# Fitting a nanobody to an archaeal carbonic anhydrase

How can a binder grip a surface where nonpolar side chains lie among charges of both signs? This largely helical site on an archaeal carbonic anhydrase poses that problem: covering hydrocarbon releases ordered water, but burying a charge without a partner costs energy.

Target sequence: MIETFIQGNKIFQEQDFERKKERYMQLTTQQHPTVLWVGCSDSRVNAERITHCRAGELFTHRNIGNIVPTHDLNFATVLEYAVKHLKVKDIVICGHSDCGALNALDVDMSKDAYIPQWINNAREAQIRVDARLGEAKTPEEKAIRKKAIEYENVRLQMEHLRSYPLVSLAEEKGCLQVHGLYYDLKTGALSKIA

Starting nanobody: QVQLQESGGGLVQAGGSLRLSCAASGRPSIPLFSGWYRQAPGKERELVATIFIAGDEVYADSVRGRFTIARDNAKNTVYLQMNSLNPEDTAVYYCNALYWESTTRGDSRYWGQGTQVTVSS

Folding the sequences together gives this model.
Amino acid sequence: MIETFIQGNKIFQEQDFERKKERYMQLTTQQHPTVLWVGCSDSRVNAERITHCRAGELFTHRNIGNIVPTHDLNFATVLEYAVKHLKVKDIVICGHSDCGALNALDVDMSKDAYIPQWINNAREAQIRVDARLGEAKTPEEKAIRKKAIEYENVRLQMEHLRSYPLVSLAEEKGCLQVHGLYYDLKTGALSKIA
Amino acid sequence: QVQLQESGGGLVQAGGSLRLSCAASGRPSIPLFSGWYRQAPGKERELVATIFIAGDEVYADSVRGRFTIARDNAKNTVYLQMNSLNPEDTAVYYCNALYWESTTRGDSRYWGQGTQVTVSS
Repeated sequence: MIETFIQGNKIFQEQDFERKKERYMQLTTQQHPTVLWVGCSDSRVNAERITHCRAGELFTHRNIGNIVPTHDLNFATVLEYAVKHLKVKDIVICGHSDCGALNALDVDMSKDAYIPQWINNAREAQIRVDARLGEAKTPEEKAIRKKAIEYENVRLQMEHLRSYPLVSLAEEKGCLQVHGLYYDLKTGALSKIA
Repeated sequence: QVQLQESGGGLVQAGGSLRLSCAASGRPSIPLFSGWYRQAPGKERELVATIFIAGDEVYADSVRGRFTIARDNAKNTVYLQMNSLNPEDTAVYYCNALYWESTTRGDSRYWGQGTQVTVSS
């Protein structure tokens, strides 16, 4: 019920907002994030919460699978604004454990109109992992495969990101860095993996 | 090329403990994952434990709660602490690691020579 979220906002106003009021007042007319954060839409992973950062520090894009598509106006405009206008110095691709979009790579999705097309942006990660590990037969081998795909997808999406000249040129000039991170749902740990 | 060197195997009484080490040499990078397999005589090689670059771990059900994998990145070494050993843990233990290459998709998987663990009843 939506009223629950409005009531929760009153708690936010009375606690977080009042405690950090000076910071929120600074944000009323400007924003100066230094990071573009590309993460998953997964409800268990919230970038601001898991990094304990201040309001306004992250410019955020979320989608299922923490994917960087190479031909998508939605992503491209977020990227262009972050790099050209906000002049972020870092771009993060943040993967996480038990990603539903990556799990869906193994599922018959023929009844869905959009998800199969979207997750194909991550399919090369699965192909790479399967070519290197071979068939996973035991539950433990399947767990290794699942995790390896999660890691490889972060690497793959970083490759997609660097396919944008805006990114690769800025990286070459030393004006921008690209990072791969991984969030473990089991421990709450956020690690740099690339 | 990467070389994996196991150590710490040996003979131990049931209920005892051993700590295996696997030192990697030949490249400066941290592997995507590394860990341990084992093979008893007449049986297929089976997974024991694996640790991924971010520290998350996978264990075989037969060792969960008794074995702990750990990594020291400064020494390029992965460890397997084996507690509450029983005769069924008797096997040759092989270290393995898979490395990402610096390019778009390369990796290499390496295996050690193996170290014998024998648990007497």

The structures and outcomes described here are model predictions, plausible but never measured. Numbering is sequential along each chain, with no antibody scheme. All mutations are in the binder, and every residue numbered 128 or higher belongs to the target. The starting nanobody is the first running best.

## 1. Position 109

What does R109→Y do in CDR3?

It is computed to be unfavorable, so the starting design stays. R109 only grazes target L133, whereas tyrosine lies against both R132 and L133, and binder E44 gains a salt bridge to K137. However, binder F52 loses contact with A148, and V58 with K147, which may outweigh the gains.

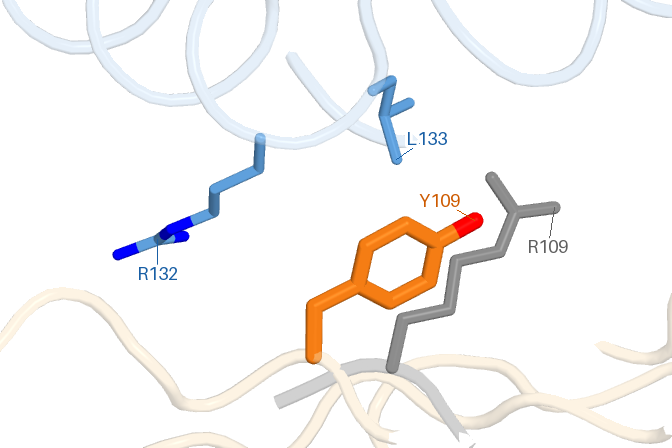
R109→Y beside target R132 and L133, with the old side chain gray, the new one orange and target residues blue. Dashes in these pictures mark polar contacts in a single prediction; the description keeps to bonds found in a majority of the models.

## 2. Positions 32 and 58

How do L32→Y and V58→I fare together?

They are expected to reduce affinity and are dropped. Y32 keeps leucine's contact with target Y151, reaches R155 and hydrogen-bonds to E152. I58 keeps I144 but trades K147 for A143. Although W100 gains R132, packing lost between T50 and I144, F52 and A148, and W100 and Y151 may explain the result.

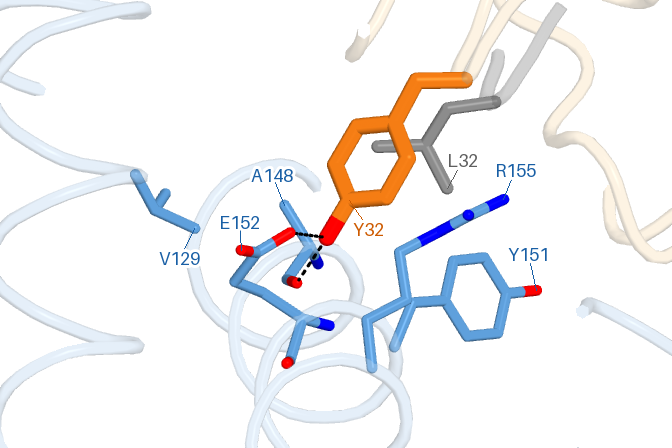
L32→Y near target Y151, E152 and R155.

## 3. Positions 100 and 105

What follows from W100→V with R105→D?

The pair is computed to be strongly unfavorable. W100 rests against target Y151, R155 and I193 and hydrogen-bonds to E152, while R105 has no lasting contact. The variant cannot be placed reliably. Losing the broad tryptophan ring is a plausible cause, though the charge reversal may contribute.

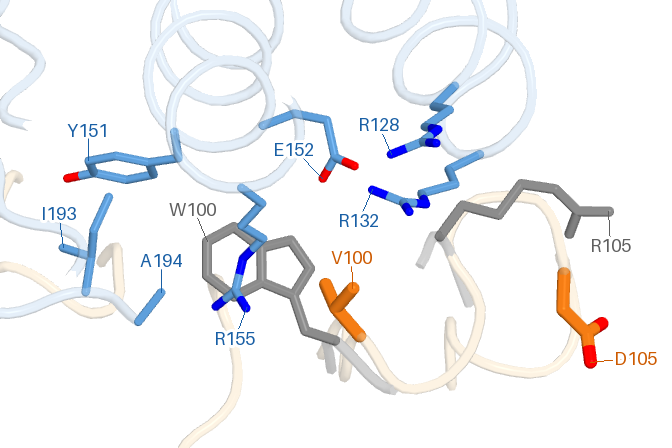
W100→V and R105→D with target residues including R128, Y151, E152 and R155.

## 4. Positions 53 and 107

Do the conservative mutations I53→V and D107→E matter?

Yes, they are expected to reduce affinity. V53 retains isoleucine's contacts with target Y151 and I193, but E107 loses aspartate's salt bridge to R132 and finds no steady partner. W100 also loses its hydrogen bond to E152. Conserving a charge need not conserve its interactions.

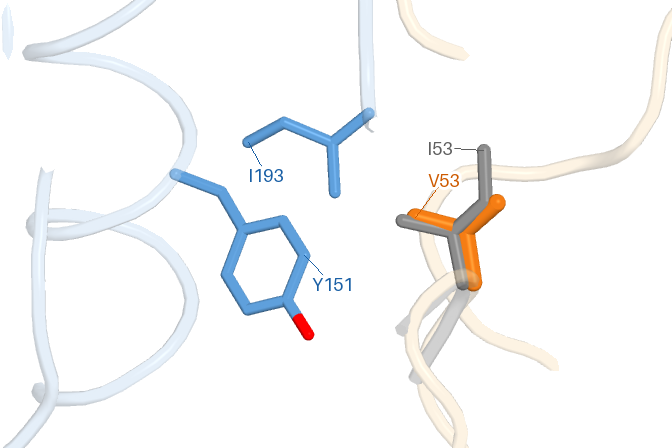
I53→V beside target Y151 and I193.

## 5. Positions 54 and 100

What happens with the smaller residues of A54→G and W100→T?

This round is computed to be unfavorable. Position 54 leaves target Y151, moving its backbone hydrogen bond to S191. T100 touches R132 in place of all tryptophan's partners, and the backbone of binder E101 loses its bond to R155. The smaller residues probably cover this patch less well.

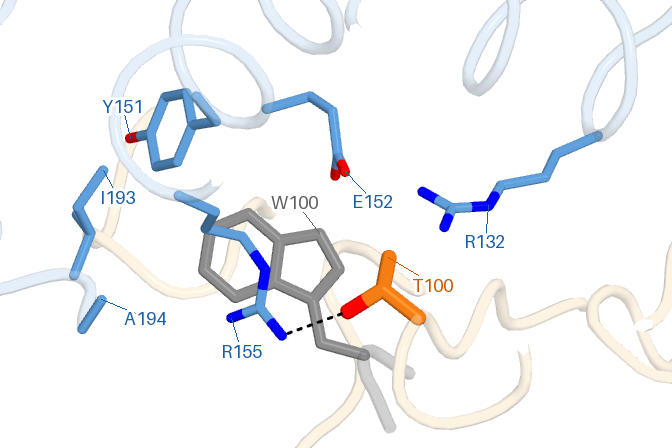
W100→T among target R132, Y151, E152, R155 and I193.

## 6. Positions 32 and 107

What if L32→Y is paired with D107→I?

The pair is expected to enhance affinity and enters the running best. Y32 keeps target Y151 and adds packing and a hydrogen bond with E152. I107 gives up the salt bridge but lies against R128, V129 and R132, its backbone hydrogen-bonding to R132. Arginine's hydrocarbon stem can make a good partner for a nonpolar residue.

Elsewhere, R109 bonds to the backbone of L133, while F52 loses A148, A54 loosens from Y151, and D56 loses its hydrogen bond to Y151. Neither mutation can take the credit alone.

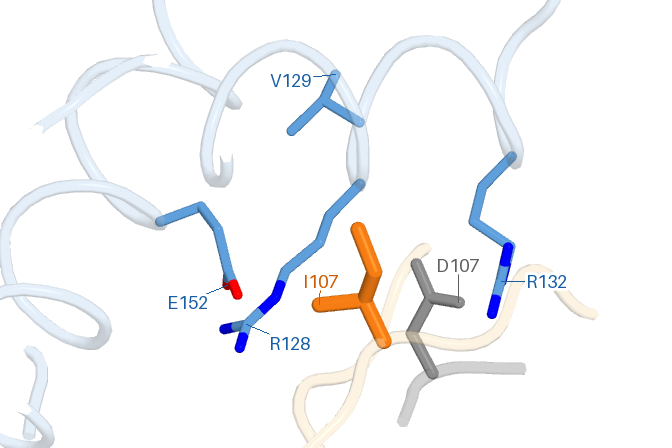
D107→I near target R128, V129 and R132.

## 7. Positions 33 and 98

How does the new running best respond to F33→L and L98→W?

Affinity is expected to fall sharply. F33 sits against target L133 and I144, and L98 against R132 and L133. The variant has no dependable modelled arrangement. Shrinking one side chain may leave a gap, while enlarging the other may cause crowding.

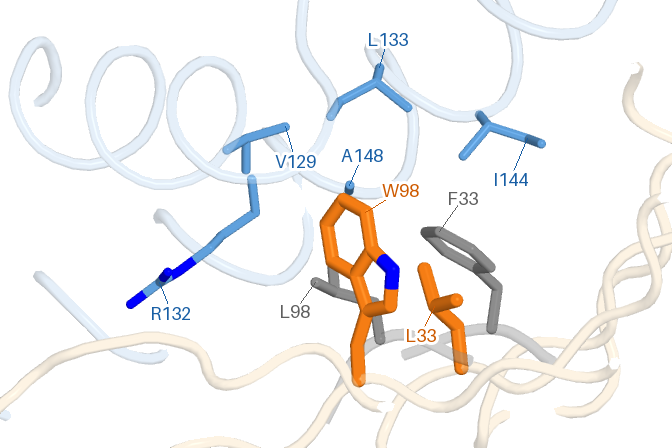
L98→W and F33→L near target R132, L133, I144 and A148.

## 8. Positions 54 and 56

What do A54→S and D56→W do in CDR2?

They are computed to be highly unfavorable. A54 merely brushes target Y151, Y182 and S191, but D56 forms a salt bridge with K147. Tryptophan cannot supply that charge, which is a possible cause, although the new contacts are too uncertain to describe.

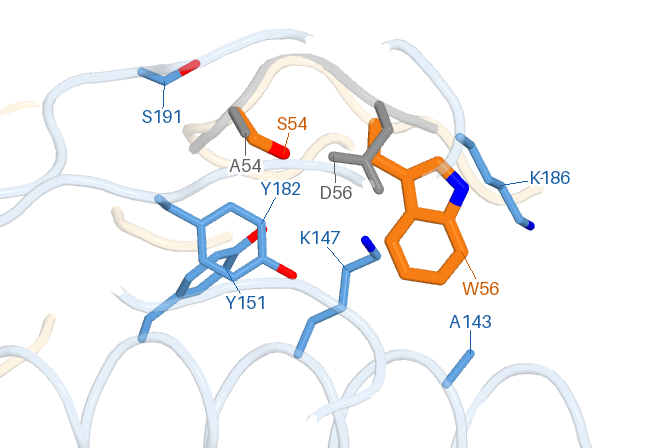
D56→W and A54→S overlaid on the earlier design's pose, near target K147, Y151 and S191.

## 9. Positions 100 and 105

What is the effect of W100→E with R105→H?

A large reduction in affinity is expected. E100 keeps tryptophan's contact with target R155 and adds a salt bridge. H105 packs against E159 and bonds through its backbone to R128, both of which R105 only skims. The backbones of binder E101 and G106 also bond to R155. These gains do not explain the outcome; perhaps they fail to repay the cost of stripping water from polar groups.

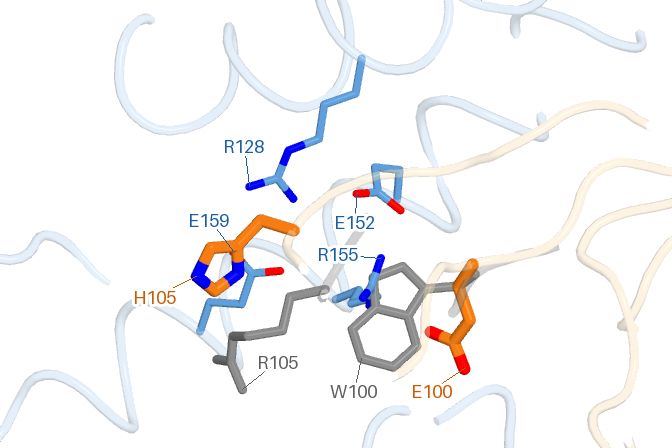
W100→E and R105→H with target R128, E152, R155 and E159.

## 10. Position 109

What does R109→Y do with Y32 and I107 present?

Here it is computed to be favorable and is carried forward. Tyrosine gives up arginine's hydrogen bond to the backbone of target L133 and packs against R132 and L133. In the framework, Y37 hydrogen-bonds to E141, L47 touches E141, and E44 pairs with K137, while D56 loses its packing against K147.

Tyrosine has the same partners as in round 1, so the opposite outcome probably reflects how the surrounding interface accommodates it.

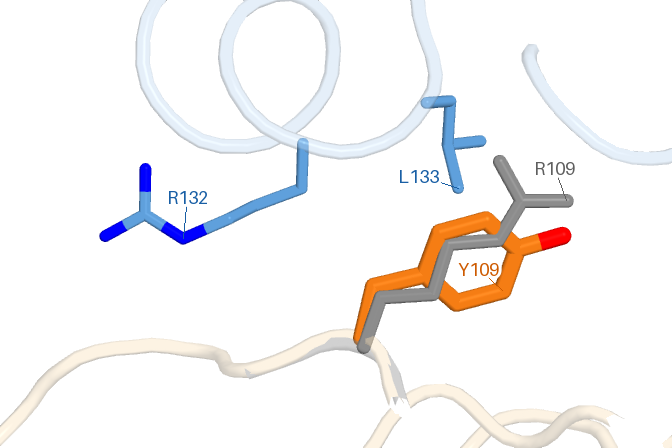
R109→Y beside target R132 and L133.

## 11. Position 98

How does L98→Y fare alone?

It is expected to reduce affinity greatly. Tyrosine presses against target R132 and L133, which leucine touches only lightly. But binder Y32 loses its packing and hydrogen bond with E152, and Y37 its bond to E141, suggesting that the larger ring shifts the binder away from other partners.

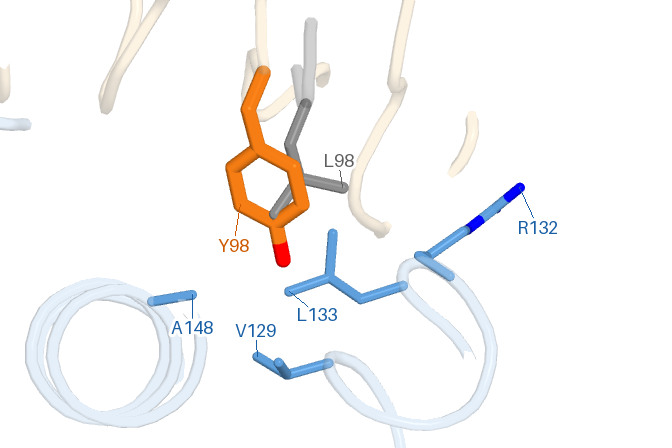
L98→Y among target V129, R132, L133 and A148.

## 12. Positions 58 and 103

What comes of V58→I with T103→V?

The combination is computed to be favorable and joins the running best. I58 touches target E140, as valine does. T103 has no steady partner, whereas the similarly shaped but nonpolar V103 rests against E159. That packing may help, though the mutations are not separated. The gain comes despite lost salt bridges from binder E44 to K137 and R64 to E140, and lost contact between L47 and E141.

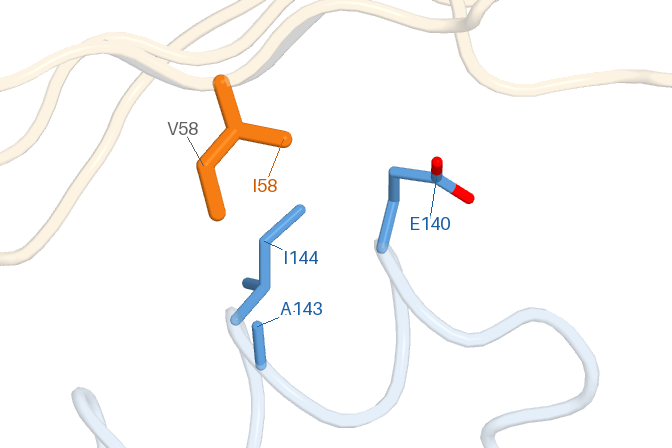
V58→I beside target E140, A143 and I144.

## 13. Position 56

D56 lies near both target K147 and the like-charged D184, so what does D56→T do?

The mutation is computed to be very unfavorable, and no reliable bound structure emerges. Neutral threonine would remove both the attraction and the repulsion, so the salt bridge to K147 appears to matter more. This is consistent with round 8.

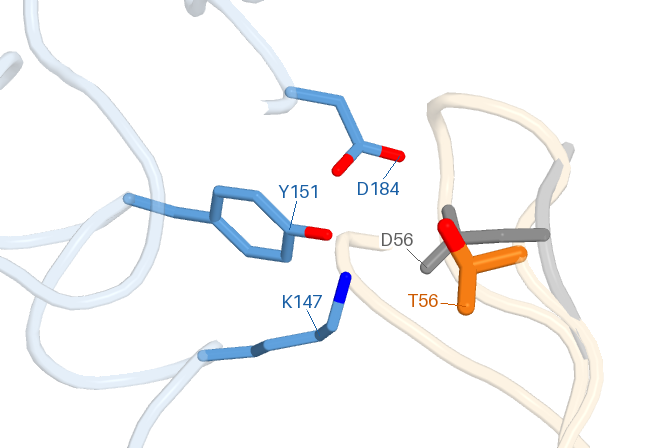
D56→T overlaid on the earlier design's pose, with target K147, Y151 and D184.

## 14. Positions 52 and 109

What happens when F52→E and Y109→L replace aromatic rings?

They are expected to reduce affinity substantially. E52 stays against target K147 and Y151 but loses I144 and forms no salt bridge. L109 retains R132 and L133, while Y37 loses its bond to E141. A charge beside a nonpolar patch is probably costly, though either mutation could be responsible.

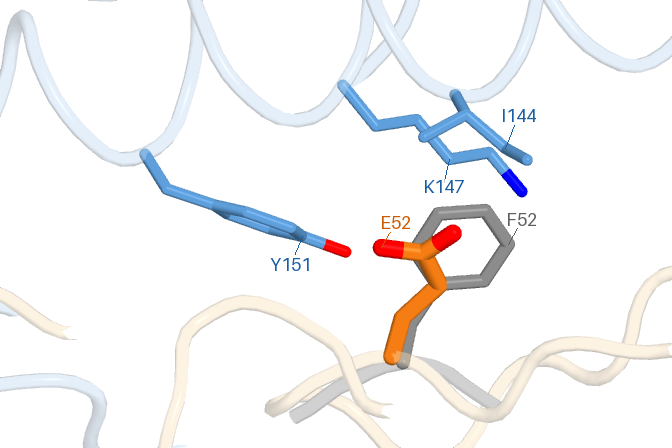
F52→E beside target I144, K147 and Y151.

## 15. Positions 58 and 98

How do I58→Y and L98→V compare with the running best?

They are computed to be far less favorable. I58 contacts target E140, and L98 contacts R132 and L133, but the variant's placement is uncertain. Tyrosine may be too bulky, valine too short, or both.

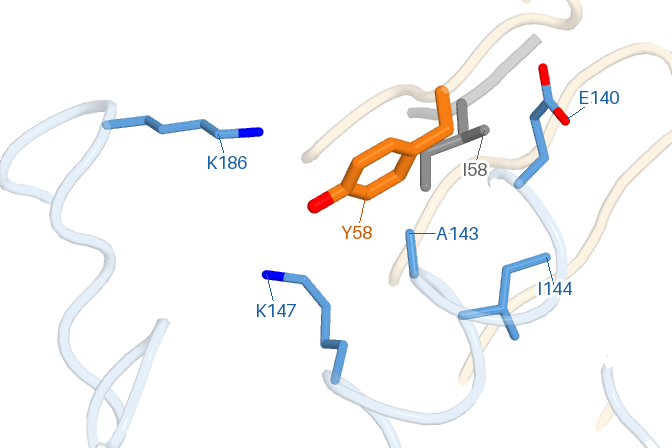
I58→Y near target E140, A143, I144 and K147.

## 16. Positions 50 and 100

What results from T50→S with W100→I?

A steep loss of affinity is expected, and the running best stands. T50 meets target I144, and W100 lies against R155. With no trustworthy structure for the variant, the loss of threonine's methyl group or tryptophan's flat face is only a possible explanation.

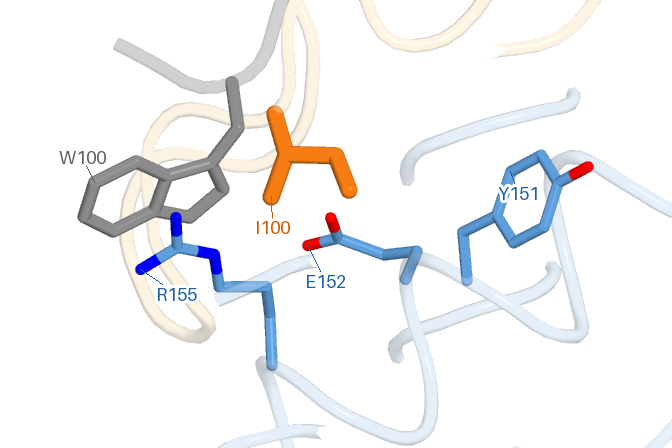
W100→I overlaid on the earlier design's pose, with target Y151, E152 and R155.

## What this target wants

The overall best design comes from round 12 and carries L32→Y, V58→I, T103→V, D107→I and R109→Y. It is computed to be far more favorable than the start, and its interface is predicted with confidence.

Final sequence: QVQLQESGGGLVQAGGSLRLSCAASGRPSIPYFSGWYRQAPGKERELVATIFIAGDEIYADSVRGRFTIARDNAKNTVYLQMNSLNPEDTAVYYCNALYWESVTRGISYYWGQGTQVTVSS

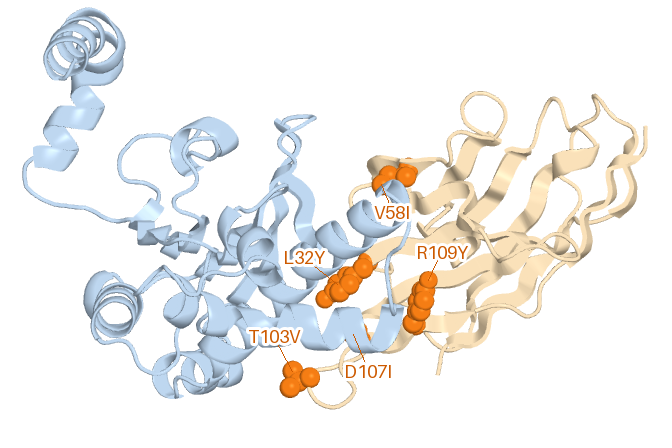
The whole final complex, with the target pale blue, the binder pale orange and side chains that differ from the start as orange spheres.

The predictions favor broad aromatic and aliphatic packing. Binder F33, L47, T50 and F52 surround target I144, while Y32, F52 and I53 cover Y151. L98, I107 and Y109 line the stretch from R128 to L133. Even charged target residues serve as packing surfaces, with W100 on R155, I58 on E140 and V103 on E159. The favored polar links are an aspartate at 56 paired with K147, and tyrosines at 32 and 37 hydrogen-bonded to E152 and E141.

The predictions argue against neutralizing D56 or putting a large ring at 98. Replacing W100, F33 or F52 also looks costly, although that evidence comes only from paired mutations. Overall, they favor side chains that fit the rest of the interface over those that merely add salt bridges or hydrogen bonds.